Designing a minibinder for WcaA

The target is WcaA from the Vibrio harveyi group, possibly a single domain of it: MFKLICRFGFKDRELIFLKSETKDHLLSFSVIDDVFFVNDIVQLNSYHLPEKDKNFITSELGRGSSLLVKTLEDKLTVISYLFYVEAKRLPITELDLLLDSDANYVYGANTIEEYRGRGAFKDNLRFLREKISGAIYIAVDKNNSSSISSINSVMFFKKIFSLKVSSFWFFKKVELKLLK

The starting minibinder is: MSEEDIKKAKVKIKYNGEEILEFELKFLKEGKETYLIVTVTDEDGEPVEVEIFVILEDGKVKIWPLEIESDKVKVKVKVDDNNEIEIDIEELE

Predicted structure:
Amino acid sequence: MFKLICRFGFKDRELIFLKSETKDHLLSFSVIDDVFFVNDIVQLNSYHLPEKDKNFITSELGRGSSLLVKTLEDKLTVISYLFYVEAKRLPITELDLLLDSDANYVYGANTIEEYRGRGAFKDNLRFLREKISGAIYIAVDKNNSSSISSINSVMFFKKIFSLKVSSFWFFKKVELKLLK
Amino acid sequence: MSEEDIKKAKVKIKYNGEEILEFELKFLKEGKETYLIVTVTDEDGEPVEVEIFVILEDGKVKIWPLEIESDKVKVKVKVDDNNEIEIDIEELE
């Protein structure tokens, strides 16, 4: 499953953080007419996607996250989705990241297996960048090279740092790599 | 322990004068050391690693070292009476 793994609280894994800066508000992409916001469960039920995915989405919407879906040409068959949330503060177990006041955090992205390789995740990211003005953050396990490659391919994210938090009985280690 | 009882220290990291990262360290237990390891890597270069020790003692954050210089970077660390930490990293040419 092509899923961003950092929801919160990941210990002992190195996470690469990528950022798209505020105010590239006139990024001119091709018209994207098969990506939609999904605001609630009733709306979600009108789409075709596996029951497991619907259950996961229902849980995350209940936590206050926003959802984008990309469909086939029928505008009903979901092939890819992602969540985002306004996030001035990201709790990572023993520290809280403090993000820009206008930041959004993208997570939980998944492309249905039979539809992988079609650029669906890229279209969701492009649609999101066009529709929101604030900074956008994504965190990916450093070993997830396919996710990192996909995010880089949209050309408006930059790696900014990596973070690894380890906790022991008597000390905590915070490893921060600044990426220029 | 409630959230109100947890001691916290805000950390700001600047790189070449620009703030790039802000976070709060949480201290669930006094006397537990935090090893903050900051690595600066350019696109082509070898990493420069800076190790900073942070401890909560008697309600105050203590941090060491306050200044580090290598052939590639200079790092200055400040802590105020509000337990706010600033780490200022400047590249040396």

All structures and outcomes here are computed predictions of the binding interface, not measurements.

If the K26Y+L36Y+I37L variant were made, would it lose grip on the target? No, its predicted grip stays about the same, so the starting sequence remains the working design. On binder strand 2, Tyr26 trades lysine's salt bridge with target Asp96 for a hydrogen bond and packing. On strand 3, Tyr36 adds a hydrogen bond to the target's Glu94 backbone, while Leu37 lacks isoleucine's contact with target Glu175. These changes may cancel.

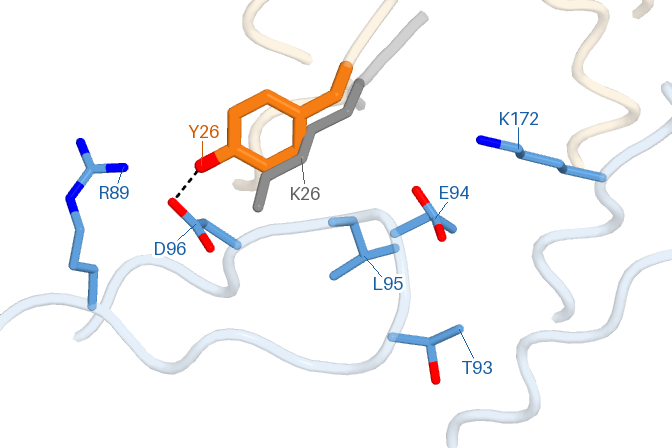
K26Y near target Glu94 and Asp96, with the old side chain gray, the new one orange and target residues blue. In every panel, a dashed line is a polar contact in that particular model; the discussion ignores those that don't recur across predictions.

Quick check on I20F+L25Q+K32V: gain, loss, or wash? A predicted wash. On binder strand 2, the larger Phe20 reaches beyond target Leu178 to Ile160 and Phe161, while polar Gln25 gives up packing against target Leu95. On strand 3, Val32 cannot make lysine's hydrogen bonds to target Ser167 and Phe168. The added hydrophobic contact may offset these losses.

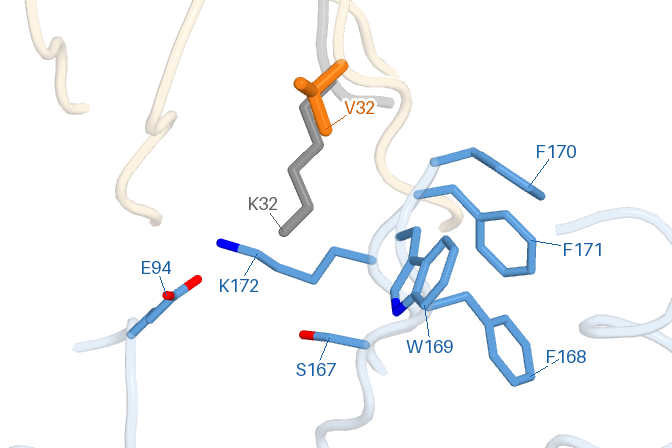
K32V near target Ser167, Phe168, Phe170 and Phe171.

Does the L25V+K26R+E43L variant bind more tightly than the working design? No, less tightly, by prediction. The binder's shorter Val25 no longer rests against target Leu95, while Arg26 keeps the salt bridge with target Asp96 but loses a backbone hydrogen bond to Lys172. Binder Leu43, in a loop, makes no lasting contact. No single edit can be blamed.

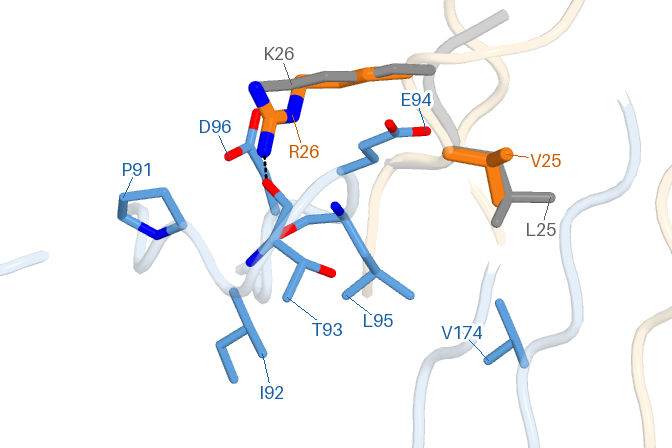
K26R and L25V near target Glu94, Leu95 and Asp96.

Is the L21Y+E43D variant a stronger binder than the working design? No, it is predicted to be weaker. Leu21, on binder strand 2, nestles against target Phe161 and Leu176. Tyrosine keeps Phe161 and adds target Ile160 and Leu178, but leaves Leu176, suggesting that a flat ring fits this hydrophobic patch less well. Binder Asp43 stays clear of the target.

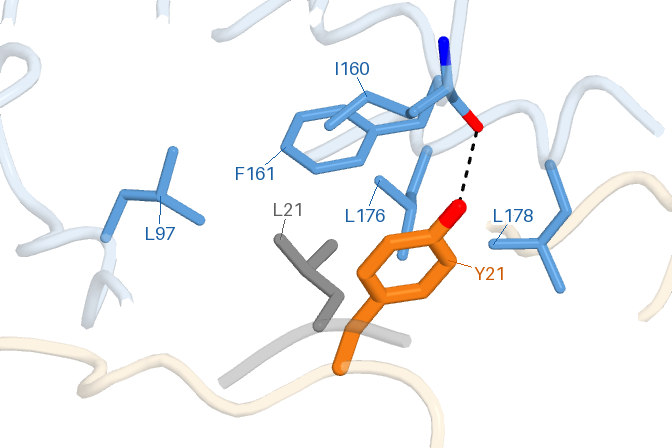
L21Y near target Ile160, Phe161, Leu176 and Leu178.

Would the L25K+I37H variant lose grip? Yes, its modelled grip loosens. Binder Lys25 leaves target Leu95 for Lys172. Binder His37 forms backbone hydrogen bonds with target Lys172 and Val174, where isoleucine paired with Val174 and Leu176, and the binder shifts position. Putting polar side chains at two hydrophobic positions may upset the alignment of the strands.

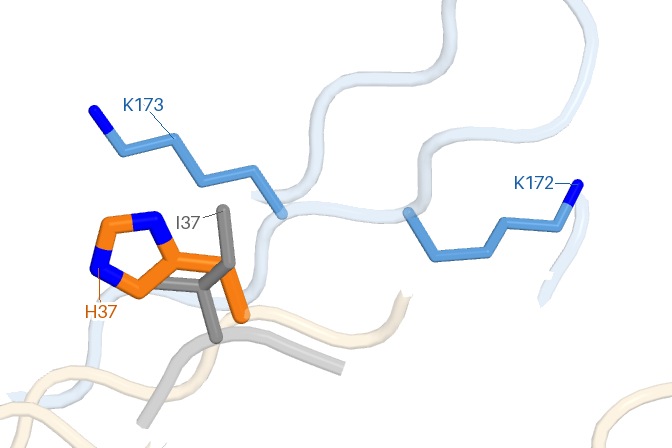
I37H near target Lys172 and Lys173, with the old binder laid onto the new pose.

Gain, loss, or wash for I13M+L21Y+I37A? A large predicted loss. Ile13, on binder strand 1, only grazed target Leu176 and Leu178, whereas binder Leu21 and Ile37 both packed against the target. The variant cannot be placed reliably, so its contacts are unknown. Alanine's small size and weak preference for strands could contribute, as could the tyrosine.

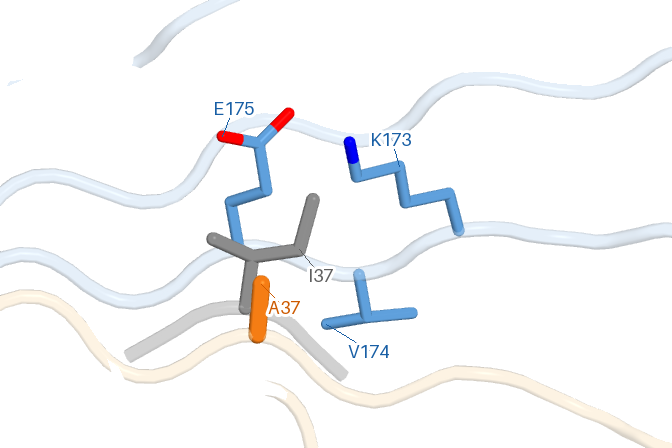
I37A near target Lys173, Val174 and Glu175.

Does the I89Q variant bind more tightly than the working design? No, it is expected to bind about as tightly. Ile89, on binder strand 7, just brushes target Leu178, and glutamine makes no persistent contact. The binder shifts, its Phe23 gaining target Val174 as its Lys26 loses target Glu94. Position 89 appears peripheral.

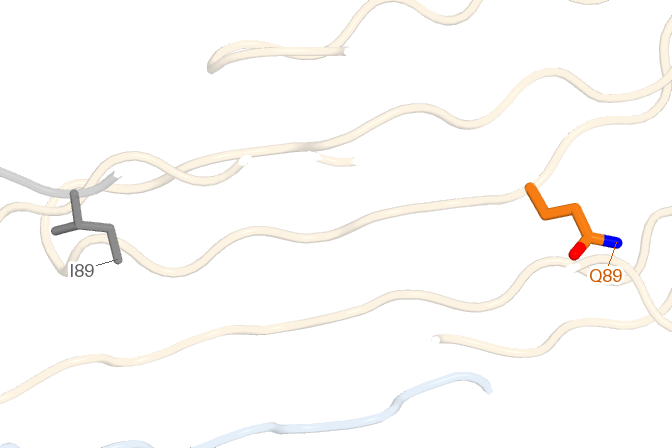
I89Q, with the old binder laid onto the new pose and no target residue close enough to draw.

Is Y35S a stronger binder than the working design? No, the two are roughly equivalent in the prediction. On binder strand 3, serine replaces tyrosine's packing against target Lys173 with contact to Phe171, and keeps the backbone hydrogen bonds to target Lys172 and Val174. The backbone seems to matter more here than the ring.

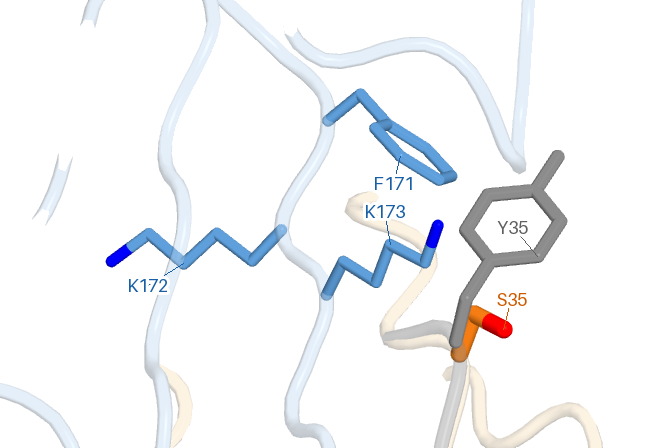
Y35S near target Phe171, Lys172 and Lys173.

If the L21H variant were made, would its grip slip? Yes, it is predicted to loosen. Binder His21 touches target Ile160 and Phe161 but, like tyrosine, misses Leu176. Binder Lys32 also loses its hydrogen bonds to the target. This lone edit suggests that the hydrophobic patch prefers leucine to a polar ring.

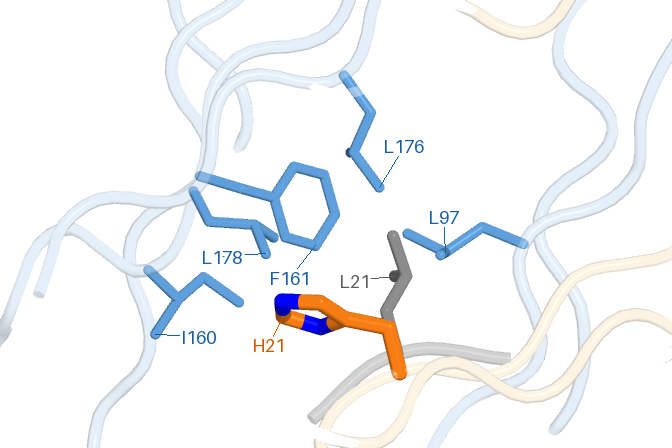
L21H near target Ile160, Phe161 and Leu176.

Quick check on K32Q+V38A: gain, loss, or wash? A computed loss. Binder Gln32 lacks lysine's hydrogen bonds and only skims the target. Further along strand 3, Ala38 loses valine's packing against target Leu178. Since the earlier Val32 variant shed the same hydrogen bonds without an overall penalty, the smaller side chain at 38 is the likelier cause.

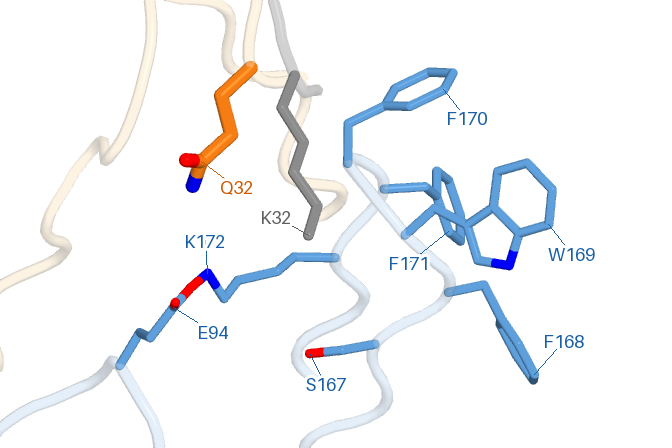
K32Q near target Ser167, Phe168, Phe170 and Phe171.

Does the K32E variant bind more tightly than the working design? Yes, more tightly in the prediction, and it becomes the working design. Binder Glu32 gives up lysine's contacts with target Ser167, Phe168, Phe170 and Phe171 and forms a salt bridge with target Lys172. Complementing that positive charge plausibly outweighs both these losses and the repulsion from nearby target Glu94.

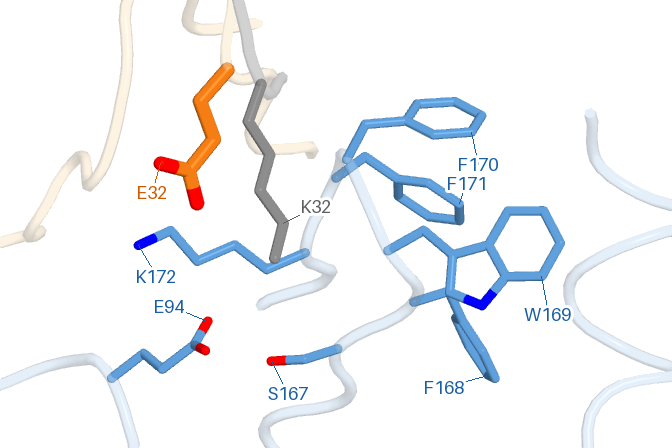
K32E near target Glu94, Phe170, Phe171 and Lys172.

Is E24D+L28V a stronger binder than the working design? No, its predicted binding is weaker. On binder strand 2, Asp24 retains glutamate's salt bridge with target Arg89 and its backbone hydrogen bond to Asp96. Binder Val28, in a loop, grazes target Glu94, where leucine made no regular contact. These contacts do not explain the decline.

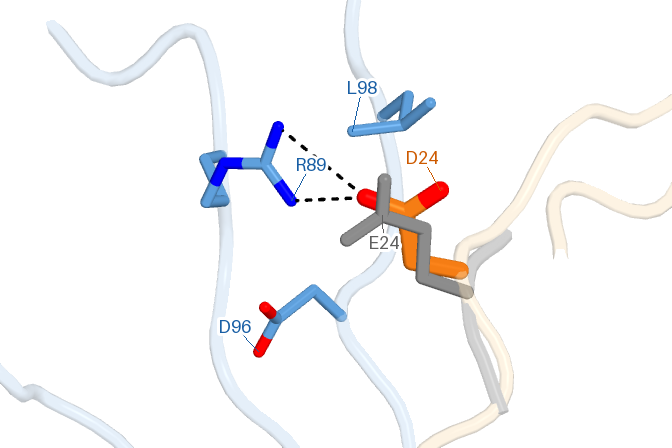
E24D near target Arg89, Asp96 and Leu98.

Would the L21W+F23I+E24H variant lose grip? Yes, its computed grip loosens. The binder's bulky Trp21 touches more of the target but again misses Leu176. Binder Ile23 reaches that leucine but abandons phenylalanine's contact with target Leu95, and His24 reduces the salt bridge with target Arg89 to a hydrogen bond and packing. Any of the three could be responsible.

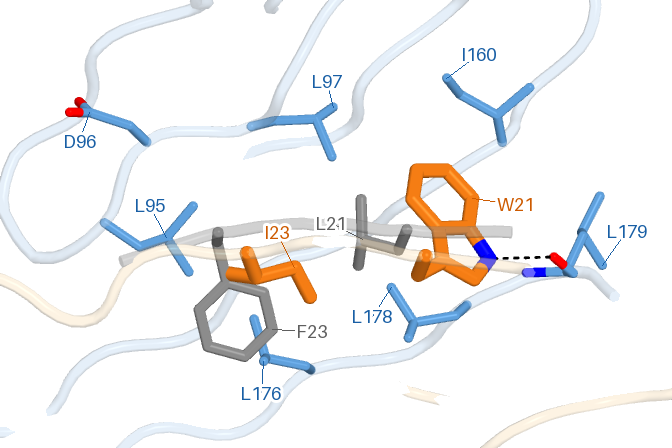
L21W and F23I near target Leu95, Leu97, Leu176 and Leu178.

Gain, loss, or wash for E24I+E33I+L36N? A large modelled loss. Uncharged Ile24 on the binder cannot form the salt bridge with target Arg89, and polar Asn36 loses most of leucine's contact with target Val174. Ile33, on binder strand 3, keeps its backbone bonds and adds packing against target Phe171, making the other two edits likelier culprits.

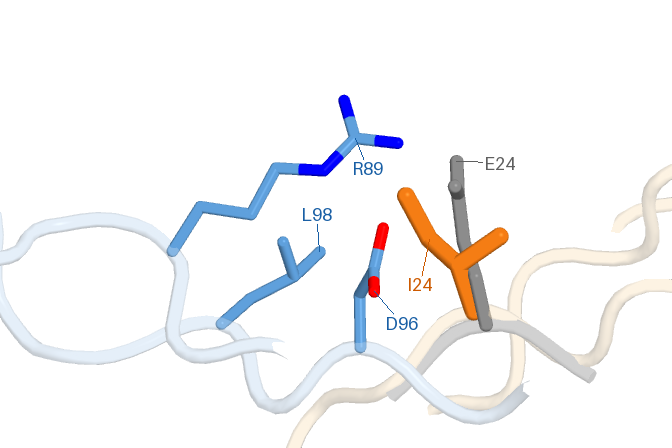
E24I near target Arg89, Asp96 and Leu98.

Does the L21E+K26S variant bind more tightly than the working design? No, it is predicted to bind far less tightly. Binder Glu21 brings a charge to the hydrophobic patch and touches target Leu178 instead of Phe161 and Leu176. Binder Ser26, short and neutral, loses the salt bridge with target Asp96. Both changes plausibly hurt.

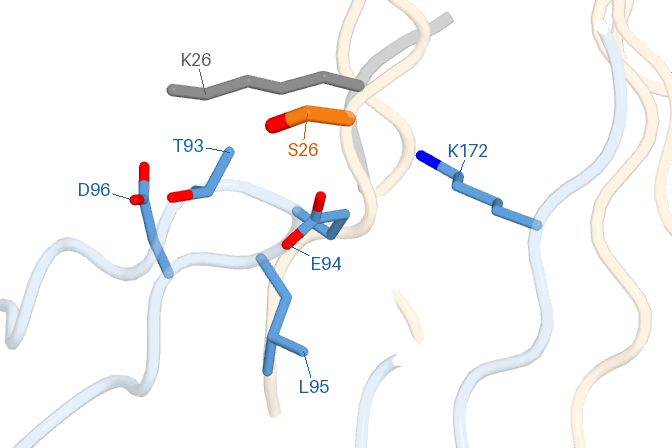
K26S near target Glu94, Asp96 and Lys172.

Is Y15K+I20V a stronger binder than the working design? Yes, it is predicted to be stronger, and both edits carry forward. Tyr15, on binder strand 1, had no stable contact in the working design, whereas lysine hydrogen-bonds to the backbone of target Lys180. The binder's smaller Val20 eases away from target Leu178. The new bond may explain the gain, but neither edit is tested alone.

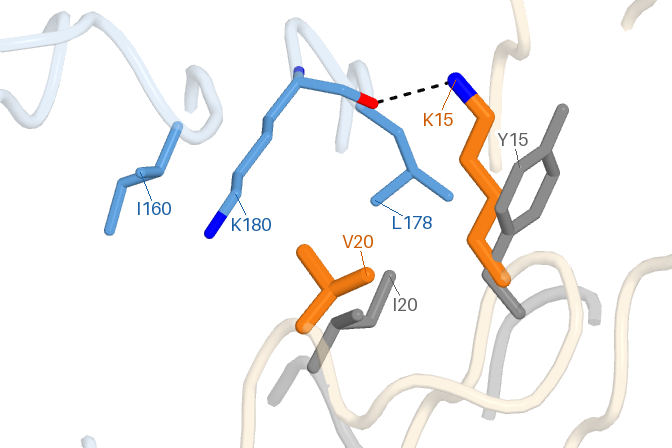
Y15K and I20V near target Ile160, Leu178 and Lys180.

If the K26Y+E33I variant were made, would it lose grip? No, its expected grip is about the same, and the working design stands. Binder Tyr26 again replaces the salt bridge to target Asp96 with a hydrogen bond and packing, while Ile33 adds contact with target Phe171. Tyrosine's reach and hydroxyl may compensate for the missing charge.

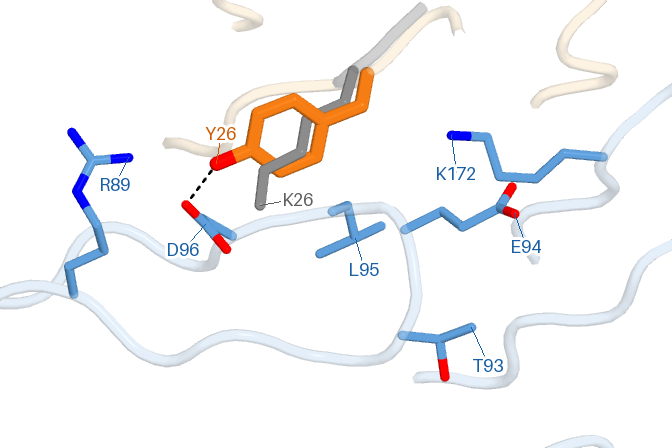
K26Y near target Leu95, Asp96 and Lys172.

Quick check on I37V+D42P+K74D: gain, loss, or wash? A predicted gain, and all three edits are kept. Binder Val37 loses isoleucine's packing against target Lys173 and Glu175 but preserves the backbone bonds to Val174 and Leu176. Binder positions 42, in a loop, and 74, on strand 6, have no consistent target contact before or after. The contacts leave this gain unexplained.

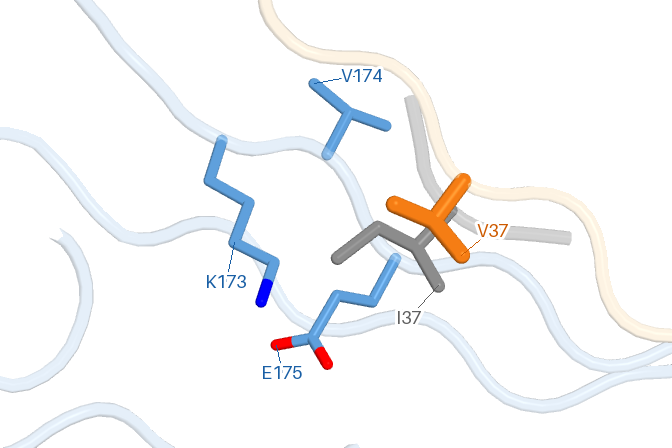
I37V near target Lys173, Val174 and Glu175.

The best design overall carries Y15K+I20V+K32E+I37V+D42P+K74D and is predicted to bind far better than the start, with a confidently modelled interface: MSEEDIKKAKVKIKKNGEEVLEFELKFLKEGEETYLVVTVTPEDGEPVEVEIFVILEDGKVKIWPLEIESDKVDVKVKVDDNNEIEIDIEELE

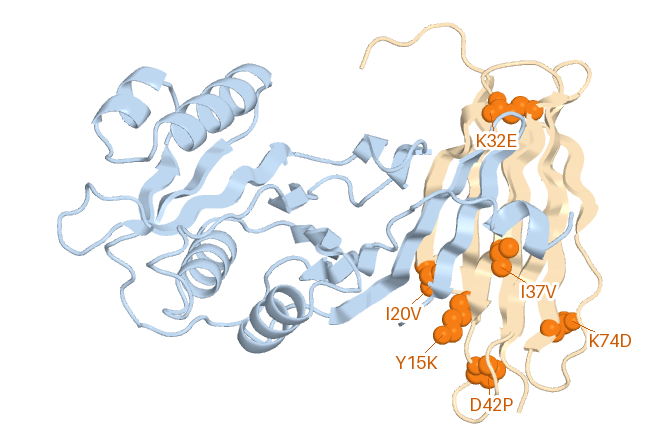
The whole final complex, with the target pale blue, the binder pale orange and side chains that differ from the start as orange spheres.

The predictions favor a binder that pairs backbone to backbone with two target strands: binder strand 2 with target Asp96 and Leu98, and strand 3 with target Lys172 through Leu178. Hydrophobic side chains accompany that pairing. Binder Leu21 meets target Phe161 and Leu176, Phe23 meets Leu95 and Leu97, Leu36 meets Val174, and Val38 meets Leu176 and Leu178. At binder position 37, the best design has valine, a branched residue suited to strands.

Among polar contacts, the predictions favor binder Glu24 opposite target Arg89, and Lys26, or perhaps tyrosine, opposite target Asp96. Binder Lys15 reaches the target's Lys180 backbone. Glutamate at binder position 32 is the only edit shown to help alone, although its salt bridge with target Lys172 is not evident in the final model.

The predictions most consistently disfavor rings or a negative charge at binder position 21. On evidence from combined edits only, they also argue against replacing binder Glu24, placing histidine or alanine at 37, making 36 small and polar, or shrinking 38.